# Substitutions in a minibinder against an OmpH family protein

The target was an OmpH family outer membrane protein from Phnomibacter ginsenosidimutans.

Target sequence: MSTELGGLKKNYMGRIQQLQAKAPTMSQQEGEAAQAEINQMQMTLQQREAQLTQNLQEKQFKKMKEINDKIAEFLKSYNSSKKFAYIISRSPGDFVYFADSTYNITDDVIKGLNATYKPQQ

Starting binder: SDRMLRLRRENLGDGRVRYTFRTRLEDADGNPHEAEYTLTVHDPNASDDDEDEEEEVDEDEDEEDDPAKAEARRYFRPIFEFHRWWLSRRRR

Co-folded model of the target and the binder:
Amino acid sequence: MSTELGGLKKNYMGRIQQLQAKAPTMSQQEGEAAQAEINQMQMTLQQREAQLTQNLQEKQFKKMKEINDKIAEFLKSYNSSKKFAYIISRSPGDFVYFADSTYNITDDVIKGLNATYKPQQ
Amino acid sequence: SDRMLRLRRENLGDGRVRYTFRTRLEDADGNPHEAEYTLTVHDPNASDDDEDEEEEVDEDEDEEDDPAKAEARRYFRPIFEFHRWWLSRRRR
């Protein structure tokens, strides 16, 4: 978890500590400049954290899409012989009030995906 | 006391926690000044179901056994001490 943000935090903490240690000997002008520098560091950290958050969200979206695309590809082939009109996912609290367990294909899908996309061990 | 120090913890998920440090201090003339500082840290002990928390901070307290909170407090302390010094010794 060492990141560019982590390095920036460490550098800023060190600089702020230097400024705090020199505060008793600063002129009024030096103190104003130091406060402005501290404010700018805070703004920079907030901006960089926001950038990293956005990048993480984009990577998570791409990974989810890849997984969903693989599931959809498998189901297209699986259904070529099963001929279901619809294949749906089921979650707690969704709109499906009843599903006959004989049509539950979850184990078939897991086995098929593992057979098709299983990484080497 | 006429000052307020509050530390808020927000769980961002994926082991990330945001600390927000809010202060209200008076300058030499008695005028209030408020400031807010934030820092996001990694907390390997954070759970996705942790609730947000807020607490009042005593500037004289030195103990902290939560590593993530301790990291945030180490970052905020010199900022707070410089800000307090600036308000107490300078006038416009």
């Amino acid at each position: 978890m060492s990141t560019e943000l982590g390095g920036l935090k460490k550098n800023y903490m060190g600089r702020i500590q230097q400024l705090q240690a020199k505060a008793p000997t600063m002129s009024q002008q030096e103190g104003e400049a130091a406060q402005a520098e501290i404010n700018q560091m805070q703004m920079t950290l907030q901006q960089r954290e926001a950038q990293l958050t956005q990048n993480l969200q984009e990577k998570q979206f791409k990974k989810m899409k890849e997984i969903n695309d693989k599931i959809a590809e498998f189901l297209k082939s699986y259904n070529s012989s099963k001929k279901f009109a619809y294949i749906i996912s089921r979650s707690p609290g969704d709109f499906v009030y009843f599903a006959d367990s004989t049509y539950n294909i979850t184990d078939d899908v897991i086995k098929g995906l593992n057979a098709t996309y299983k990484p080497q061990q | 006391s006429d000052r307020m120090l509050r530390l808020r913890r927000e769980n961002l998920g994926d082991g990330r926690v945001r600390y927000t440090f809010r202060t209200r201090l008076e300058d030499a003339d008695g005028n209030p000044h408020e400031a807010e500082y934030t820092l996001t840290v990694h907390d390997p002990n954070a759970s996705d179901d942790d609730e947000d928390e807020e607490e009042e901070v005593d500037e004289d307290e030195d103990e902290e056994d939560d590593p993530a909170k301790a990291e945030a407090r180490r970052y905020f302390r010199p900022i707070f001490e410089f800000h307090r010094w600036w308000l107490s010794r300078r006038r416009r």

All structures and binding effects here were computed, and none was measured experimentally.

## Step 1: Positions 18 and 81

Binder arginine 18 was changed to histidine and glutamate 81 to lysine. Arg18, on a strand, had formed a salt bridge with target Glu49, while Glu81, on a helix, had hydrogen-bonded to target Gln20.

The variant was predicted to bind far more loosely than the starting design and was dropped. It had no reliable bound position. A shorter, mostly neutral histidine would struggle to keep the salt bridge, and lysine reversed the charge at 81, so either could have contributed.

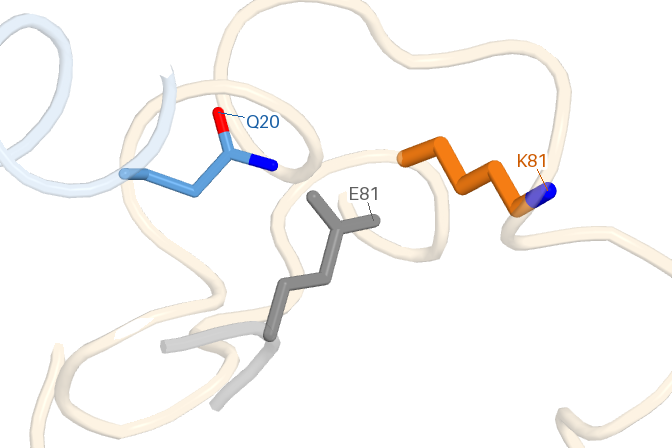
Glutamate 81 to lysine near target Gln20, overlaid on the earlier pose, with the old side chain gray, the new one orange and target residues blue. Here and below, any dashes link polar atoms that lie close in one sampled model; the text counts only contacts that most of the models share.

## Step 2: Position 82

Binder phenylalanine 82 was changed to tyrosine. From the helix, its ring had rested against target Leu19, Ala23, Met26, Ala34, Gln35 and Ile38.

Predicted engagement fell sharply, and the starting design stayed. No dependable complex emerged. Tyrosine adds only a hydroxyl, which suggests that this largely hydrophobic pocket had no room or hydrogen-bond partner for a polar group at the ring's tip.

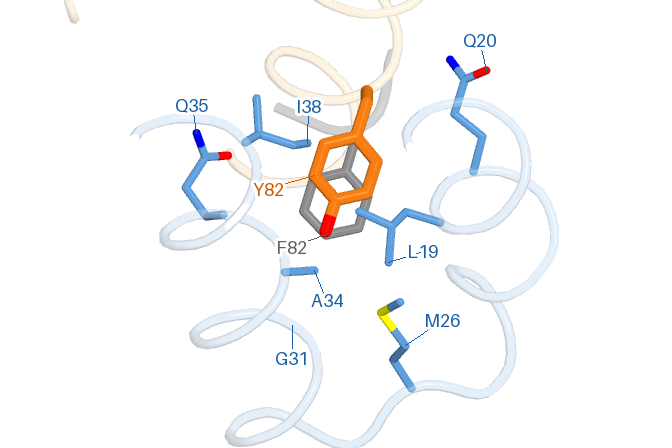
Phenylalanine 82 to tyrosine among target Leu19, Met26, Ala34 and Ile38.

## Step 3: Position 83

Binder histidine 83, on the helix, was changed to glutamine. It had only grazed target Gln35.

Computationally, the variant bound more favorably than the starting design and became the best design so far. Gln83 made no consistent contact with the target, so the contacts did not explain the gain. Glutamine's greater preference for helices may have helped.

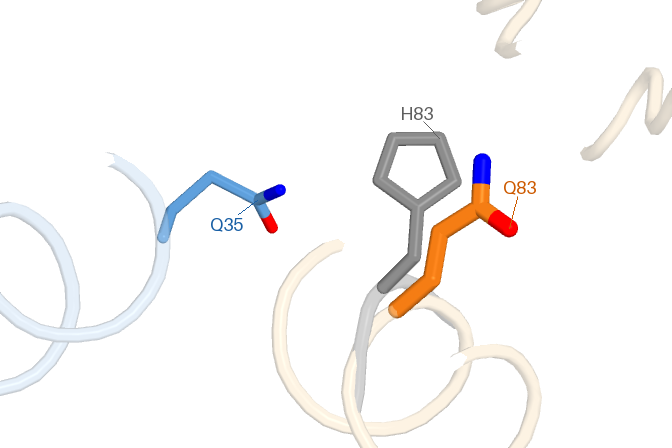
Histidine 83 to glutamine beside target Gln35.

## Step 4: Positions 23, 37, 75 and 85

Binder threonine 23 was changed to serine, tyrosine 37 to glutamate, tyrosine 75 to tryptophan and tryptophan 85 to arginine. On the strands, Thr23 had made no regular contact and Tyr37 had leaned on target Gln42. On the helix, Tyr75 had packed against target Met13, Ile16 and Leu45 and hydrogen-bonded to Gln42, while Trp85 had covered target Ala23, Pro24 and Met26.

Binding was predicted to be tighter than in the best design so far, and all four substitutions were kept. Trp75 preserved the tyrosine's contacts and also packed against target Tyr12 and Gln42. Arg85 lay along target Gln20 and Pro24, Glu37 brushed target Gln35, Asn39 and Gln42, and Ser23 stayed clear.

Binder Glu71 gained a salt bridge to target Lys9, while binder Leu39 and Thr40 lost hold of that lysine. Binder Gln83 and Trp86 gained hydrogen bonds to target Gln35 and the Ser27 backbone, respectively. The larger ring at 75 plausibly covered more hydrophobic surface, but no substitution could be credited individually.

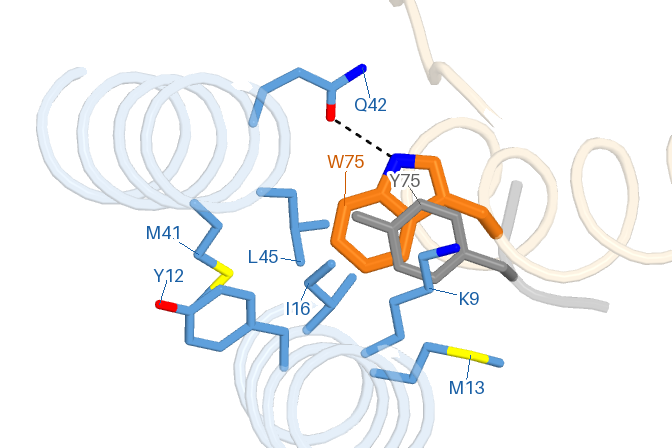
Tyrosine 75 to tryptophan among target Tyr12, Met13, Ile16, Gln42 and Leu45.

## Step 5: Position 81

Binder glutamate 81, which now lay against target Gln20, was changed to glycine.

The computed effect was a large drop in engagement, so Glu81 stayed. The variant could not be placed with confidence. Glycine removes the side-chain contact and tends to destabilize helices, which may have been especially costly next to binder Phe82.

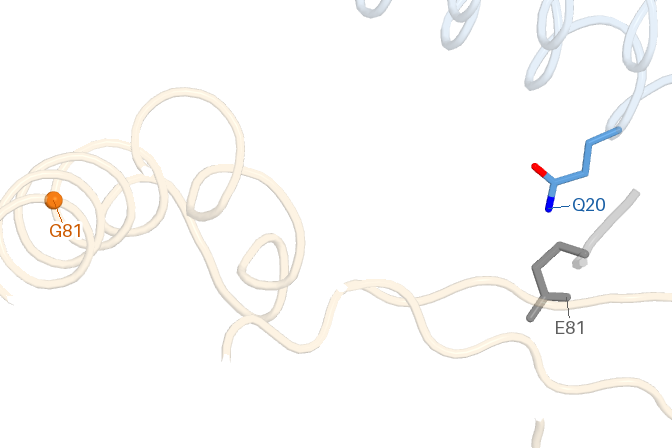
Glutamate 81 to glycine near target Gln20, overlaid on the earlier pose.

## Step 6: Position 37

Binder glutamate 37 was changed back to tyrosine. It had lightly touched target Gln35, Asn39 and Gln42.

In the calculations, this variant bound comparably to the best design so far, which kept Glu37. Tyr37 hydrogen-bonded to target Gln35 and packed against Gln42. Binder Trp75 reached target Lys9, while binder Trp86 lost its bond to the target Ser27 backbone. This polar patch seemed to accept either side chain, suggesting that Glu37 had not driven the gain in step 4.

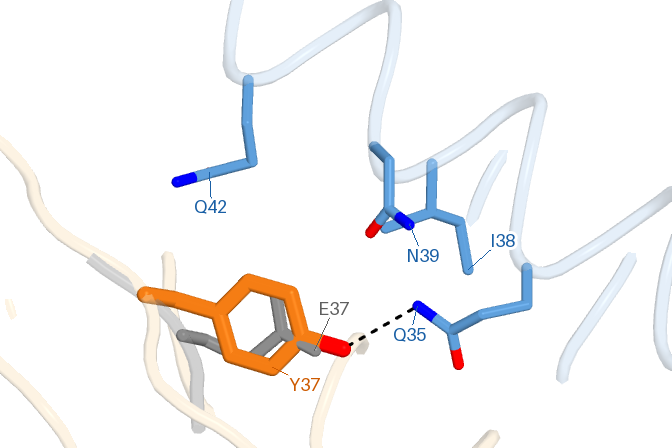
Glutamate 37 to tyrosine near target Gln35, Asn39 and Gln42.

## Step 7: Position 74

Binder arginine 74, on the helix, was changed to tryptophan. It had just reached target Met13.

Predicted binding was far looser than in the best design so far, and Arg74 stayed. Trp74 packed against target Lys9 and Met13, while binder Trp75 lost contact with Met13. Adjacent bulky rings may have crowded each other, although that exchange of contacts hardly explained so large a loss.

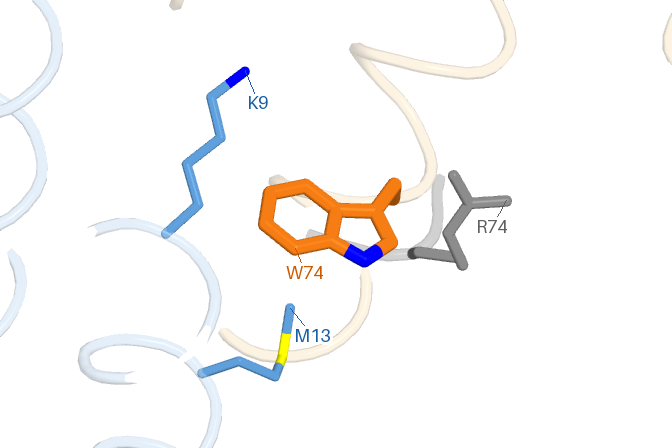
Arginine 74 to tryptophan beside target Lys9 and Met13.

## Step 8: Positions 82 and 89

Binder phenylalanine 82 was changed to leucine and arginine 89 to glutamine. Phe82 had filled the pocket around target Leu19, Met26 and Ile38. Arg89, in the loop after the helix, had packed against target Pro24 and hydrogen-bonded to Gln28 and the Met26 backbone.

Modelled engagement was greatly reduced, and neither substitution was kept. No trustworthy binding mode was found. Leucine may have underfilled the pocket and glutamine may have lacked arginine's reach, but their effects could not be separated.

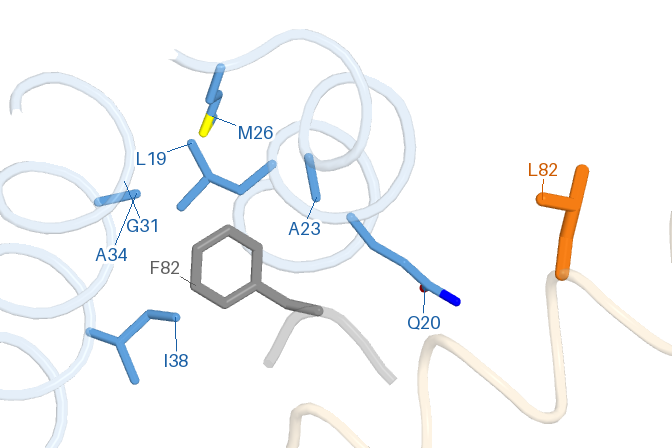
Phenylalanine 82 to leucine among target Leu19, Met26 and Ile38, overlaid on the earlier pose.

## Step 9: Positions 14 and 78

Binder aspartate 14 was changed to glutamine and proline 78 to alanine. Asp14, in a loop, had no lasting contact at this stage, while Pro78, in the helix, had touched target Ile16.

Computationally, the pair bound favorably compared with the best design so far, and both were carried forward. Gln14 lay against target Gln57 and hydrogen-bonded to it. Ala78 touched target Met13 and made a backbone hydrogen bond to Gln20. Binder Trp75 traded target Met13 for Met41, and binder Ile79 left target Ile16. Glutamine's extra length and the removal of a proline from the helix were both plausible benefits.

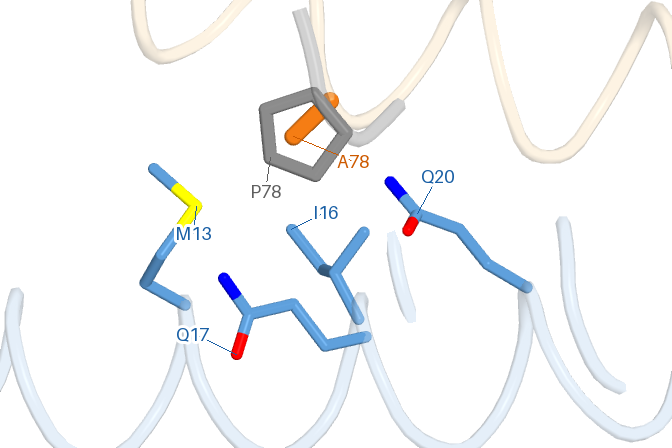
Proline 78 to alanine near target Met13, Ile16 and Gln20.

## Step 10: Positions 16 and 85

Binder arginine 16 was changed to asparagine and arginine 85 to aspartate. Arg16, on a strand, had rested on target Thr53. Arg85 had packed against target Gln20 and Pro24 and hydrogen-bonded to the Gln20 backbone.

The variant was expected to bind more loosely than the best design so far, so both arginines stayed. Asn16 still touched target Thr53 and added a hydrogen bond. Asp85 bonded to target Gln20 but no longer reached Pro24. Binder Ala78 and Glu81 lost their Gln20 contacts, and binder Trp86 lost its bond to target Ser27. Despite new packing elsewhere, this suggested a less well seated helix.

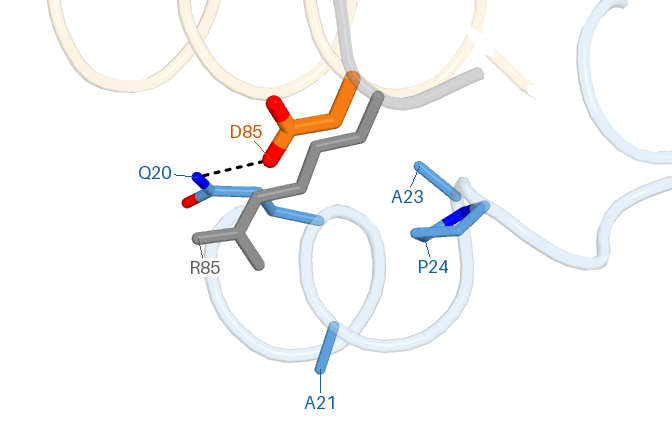
Arginine 85 to aspartate near target Gln20 and Pro24.

## Step 11: Positions 14 and 78

Binder glutamine 14 was changed to asparagine and alanine 78 back to proline. Gln14 had bonded to target Gln57, while Ala78 had contacted target Met13 and Gln20.

Predicted engagement was reduced relative to the best design so far, and the pair was dropped. Asn14 only skimmed target Gln57, presumably because it was too short. Pro78 returned to target Ile16 without the Gln20 bond, and binder Trp75 moved from target Met41 back to Met13. This supported the reading of step 9 without showing which position mattered more.

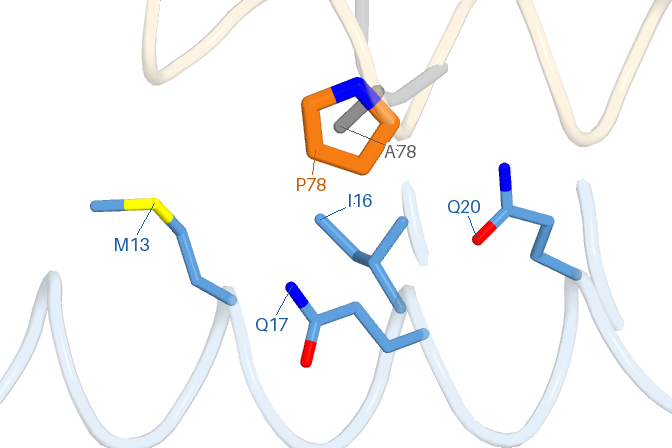
Alanine 78 to proline near target Met13, Ile16 and Gln20.

## Step 12: Positions 75, 82, 89 and 90

Binder tryptophan 75 was changed to tyrosine, phenylalanine 82 to tryptophan, arginine 89 to tyrosine and arginine 90 to glutamate. Trp75 had occupied the patch around target Ile16 and Leu45, and Phe82 the pocket around target Leu19. Arg89 had gripped target Pro24, Met26 and Gln28, while Arg90 had grazed Pro24.

The computed binding was far less favorable than that of the best design so far, and nothing was kept. Its placement on the target was uncertain. Altering both aromatic anchors and the loop contact together may have been too disruptive.

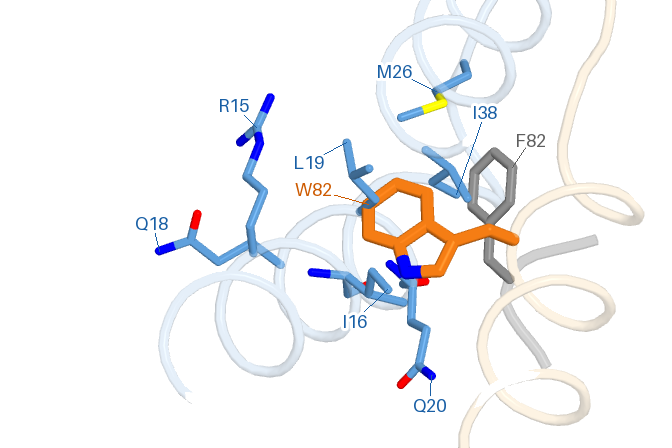
Phenylalanine 82 to tryptophan near target Leu19, Met26 and Ile38, overlaid on the earlier pose.

## Step 13: Positions 40, 78, 82 and 91

Binder threonine 40 was changed to glutamine, alanine 78 to tyrosine, phenylalanine 82 to threonine and arginine 91 to leucine. Thr40 had brushed target Gln46 and Glu49, and Arg91 target Gln28. Ala78 had sat against target Met13 and Gln20, with Phe82 in its pocket.

Binding was predicted to be much looser, leaving the best design so far unchanged. No convincing complex formed. A small polar threonine would leave the pocket largely empty, and tyrosine might not fit at 78, though neither was tested alone.

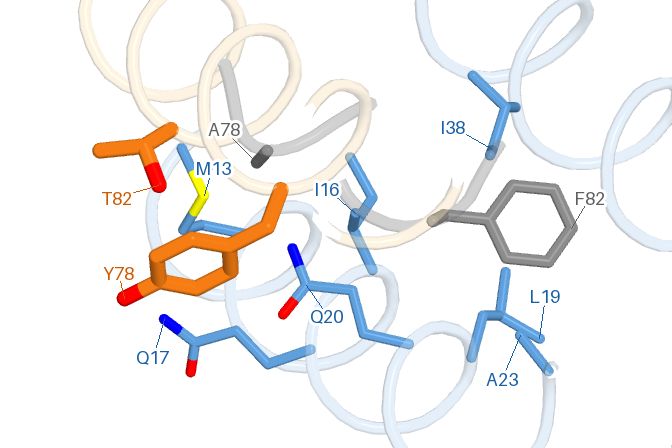
Phenylalanine 82 to threonine and alanine 78 to tyrosine near target Met13, Ile16, Leu19 and Ile38, overlaid on the earlier pose.

## Step 14: Positions 16 and 85

Binder arginine 16 was changed to tyrosine and arginine 85 to isoleucine. Arg16 had touched target Thr53, and Arg85 had spanned target Gln20 and Pro24.

Modelled engagement dropped steeply against the best design so far, and both arginines stayed. Tyr16 packed against target Met1, Leu52 and Leu56, and Ile85 against target Ala23 and Pro24. The hydrogen bond from binder position 85 to target Gln20 disappeared, as did those from binder Gln14 to target Gln57 and binder Trp86 to target Ser27. The new hydrophobic contacts apparently could not compensate.

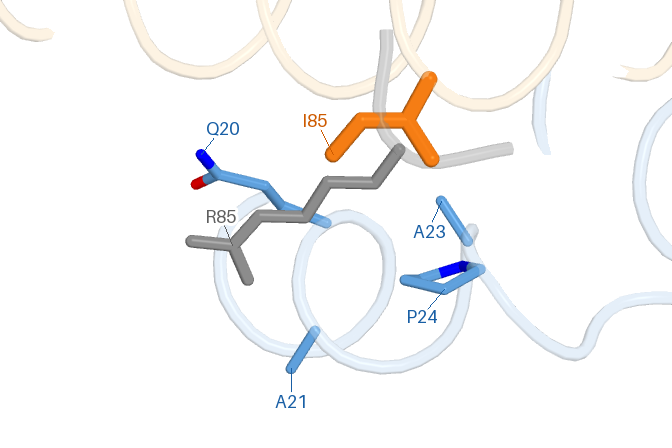
Arginine 85 to isoleucine near target Gln20, Ala23 and Pro24.

## Step 15: Position 89

Binder arginine 89 was changed to leucine. It had packed against target Pro24 and hydrogen-bonded to Gln28 and the Met26 backbone.

Computationally, the variant bound less favorably than the best design so far, so Arg89 stayed. Leu89 kept the target Pro24 contact, but its side chain cannot form hydrogen bonds. As nothing else was substituted, those bonds were the likely source of arginine's advantage.

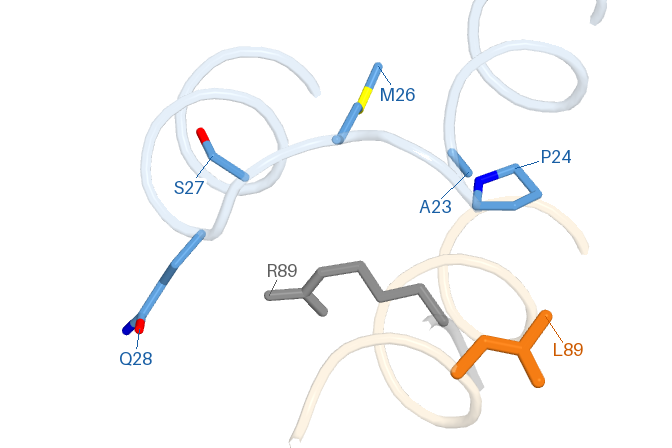
Arginine 89 to leucine beside target Pro24, Met26 and Gln28.

## Step 16: Positions 82 and 85

Binder phenylalanine 82 was changed to tryptophan and arginine 85 to histidine. Phe82 had packed against target Leu19, Gln20, Ala23, Met26, Ala34 and Ile38, and Arg85 against target Gln20 and Pro24.

Predicted binding was looser than in the best design so far, and neither substitution was kept. Trp82 retained the pocket contacts, reached target Gly31 and hydrogen-bonded to Gln35. His85 touched only target Gln20. Binder Ala78 lost target Met13 and Gln20, and binder Glu81 also lost Gln20. The pocket could evidently hold a larger ring, but that ring or the shorter histidine may have shifted the helix.

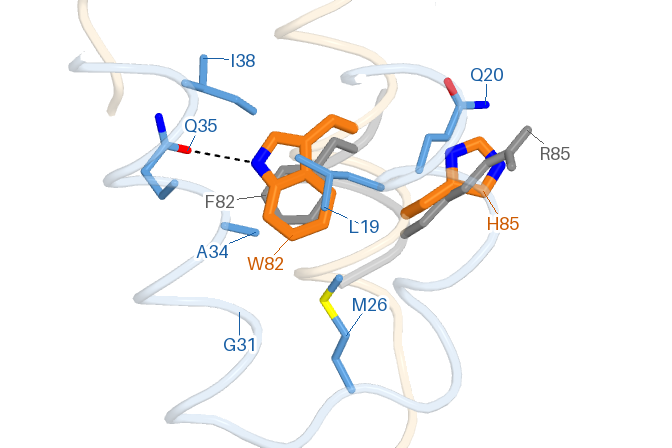
Phenylalanine 82 to tryptophan and arginine 85 to histidine near target Leu19, Gln20, Met26, Gln35 and Ile38.

## What this target wants from a binder

The best design overall came from step 9 and combined the substitutions from steps 3, 4 and 9. It had a confidently modelled interface and was predicted to bind far better than the starting design.

Final binder: SDRMLRLRRENLGQGRVRYTFRSRLEDADGNPHEAEETLTVHDPNASDDDEDEEEEVDEDEDEEDDPAKAEARRWFRAIFEFQRRWLSRRRR

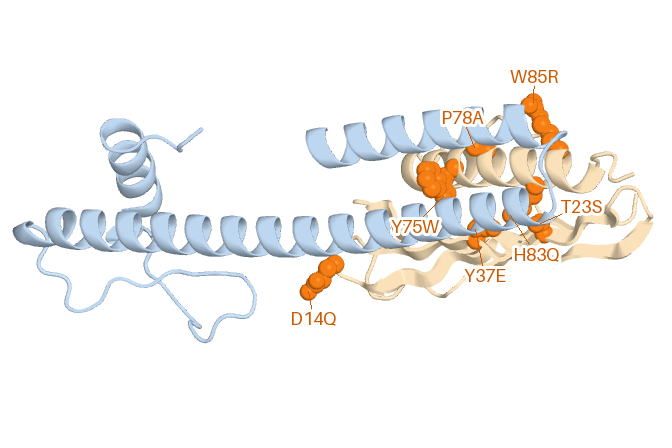
The whole final complex, with the target pale blue, the binder pale orange and side chains that differ from the start as orange spheres.

The predictions favored a binder helix with aromatic anchors. Phenylalanine at 82 suited the pocket lined by target Leu19, Ala23, Met26, Ala34 and Ile38. Every variant replacing it fared worse, although only tyrosine was tested alone. Tryptophan at 75, introduced with other substitutions, covered target Tyr12, Ile16, Met41 and Leu45. Binder Trp86, never varied, lay against target Gln28, Gly31 and Glu32.

Around these anchors, the predictions favored polar side chains with reach. Binder Arg89 bonded to target Gln28 and the Met26 backbone, binder Glu81 and Arg85 met target Gln20, and binder Glu71 paired with target Lys9. Glutamine was preferred to histidine at binder position 83, near target Gln35. Binder Gln14, reaching target Gln57, and the small, helix-friendly Ala78 were favored as a pair, while position 37 accepted glutamate or tyrosine.

The predictions argued against tyrosine at binder position 82, glycine at 81, tryptophan at 74 and leucine at 89. Less conclusively, they also disfavored replacing binder Arg16 and Arg85 together, even when that brought new hydrophobic contacts.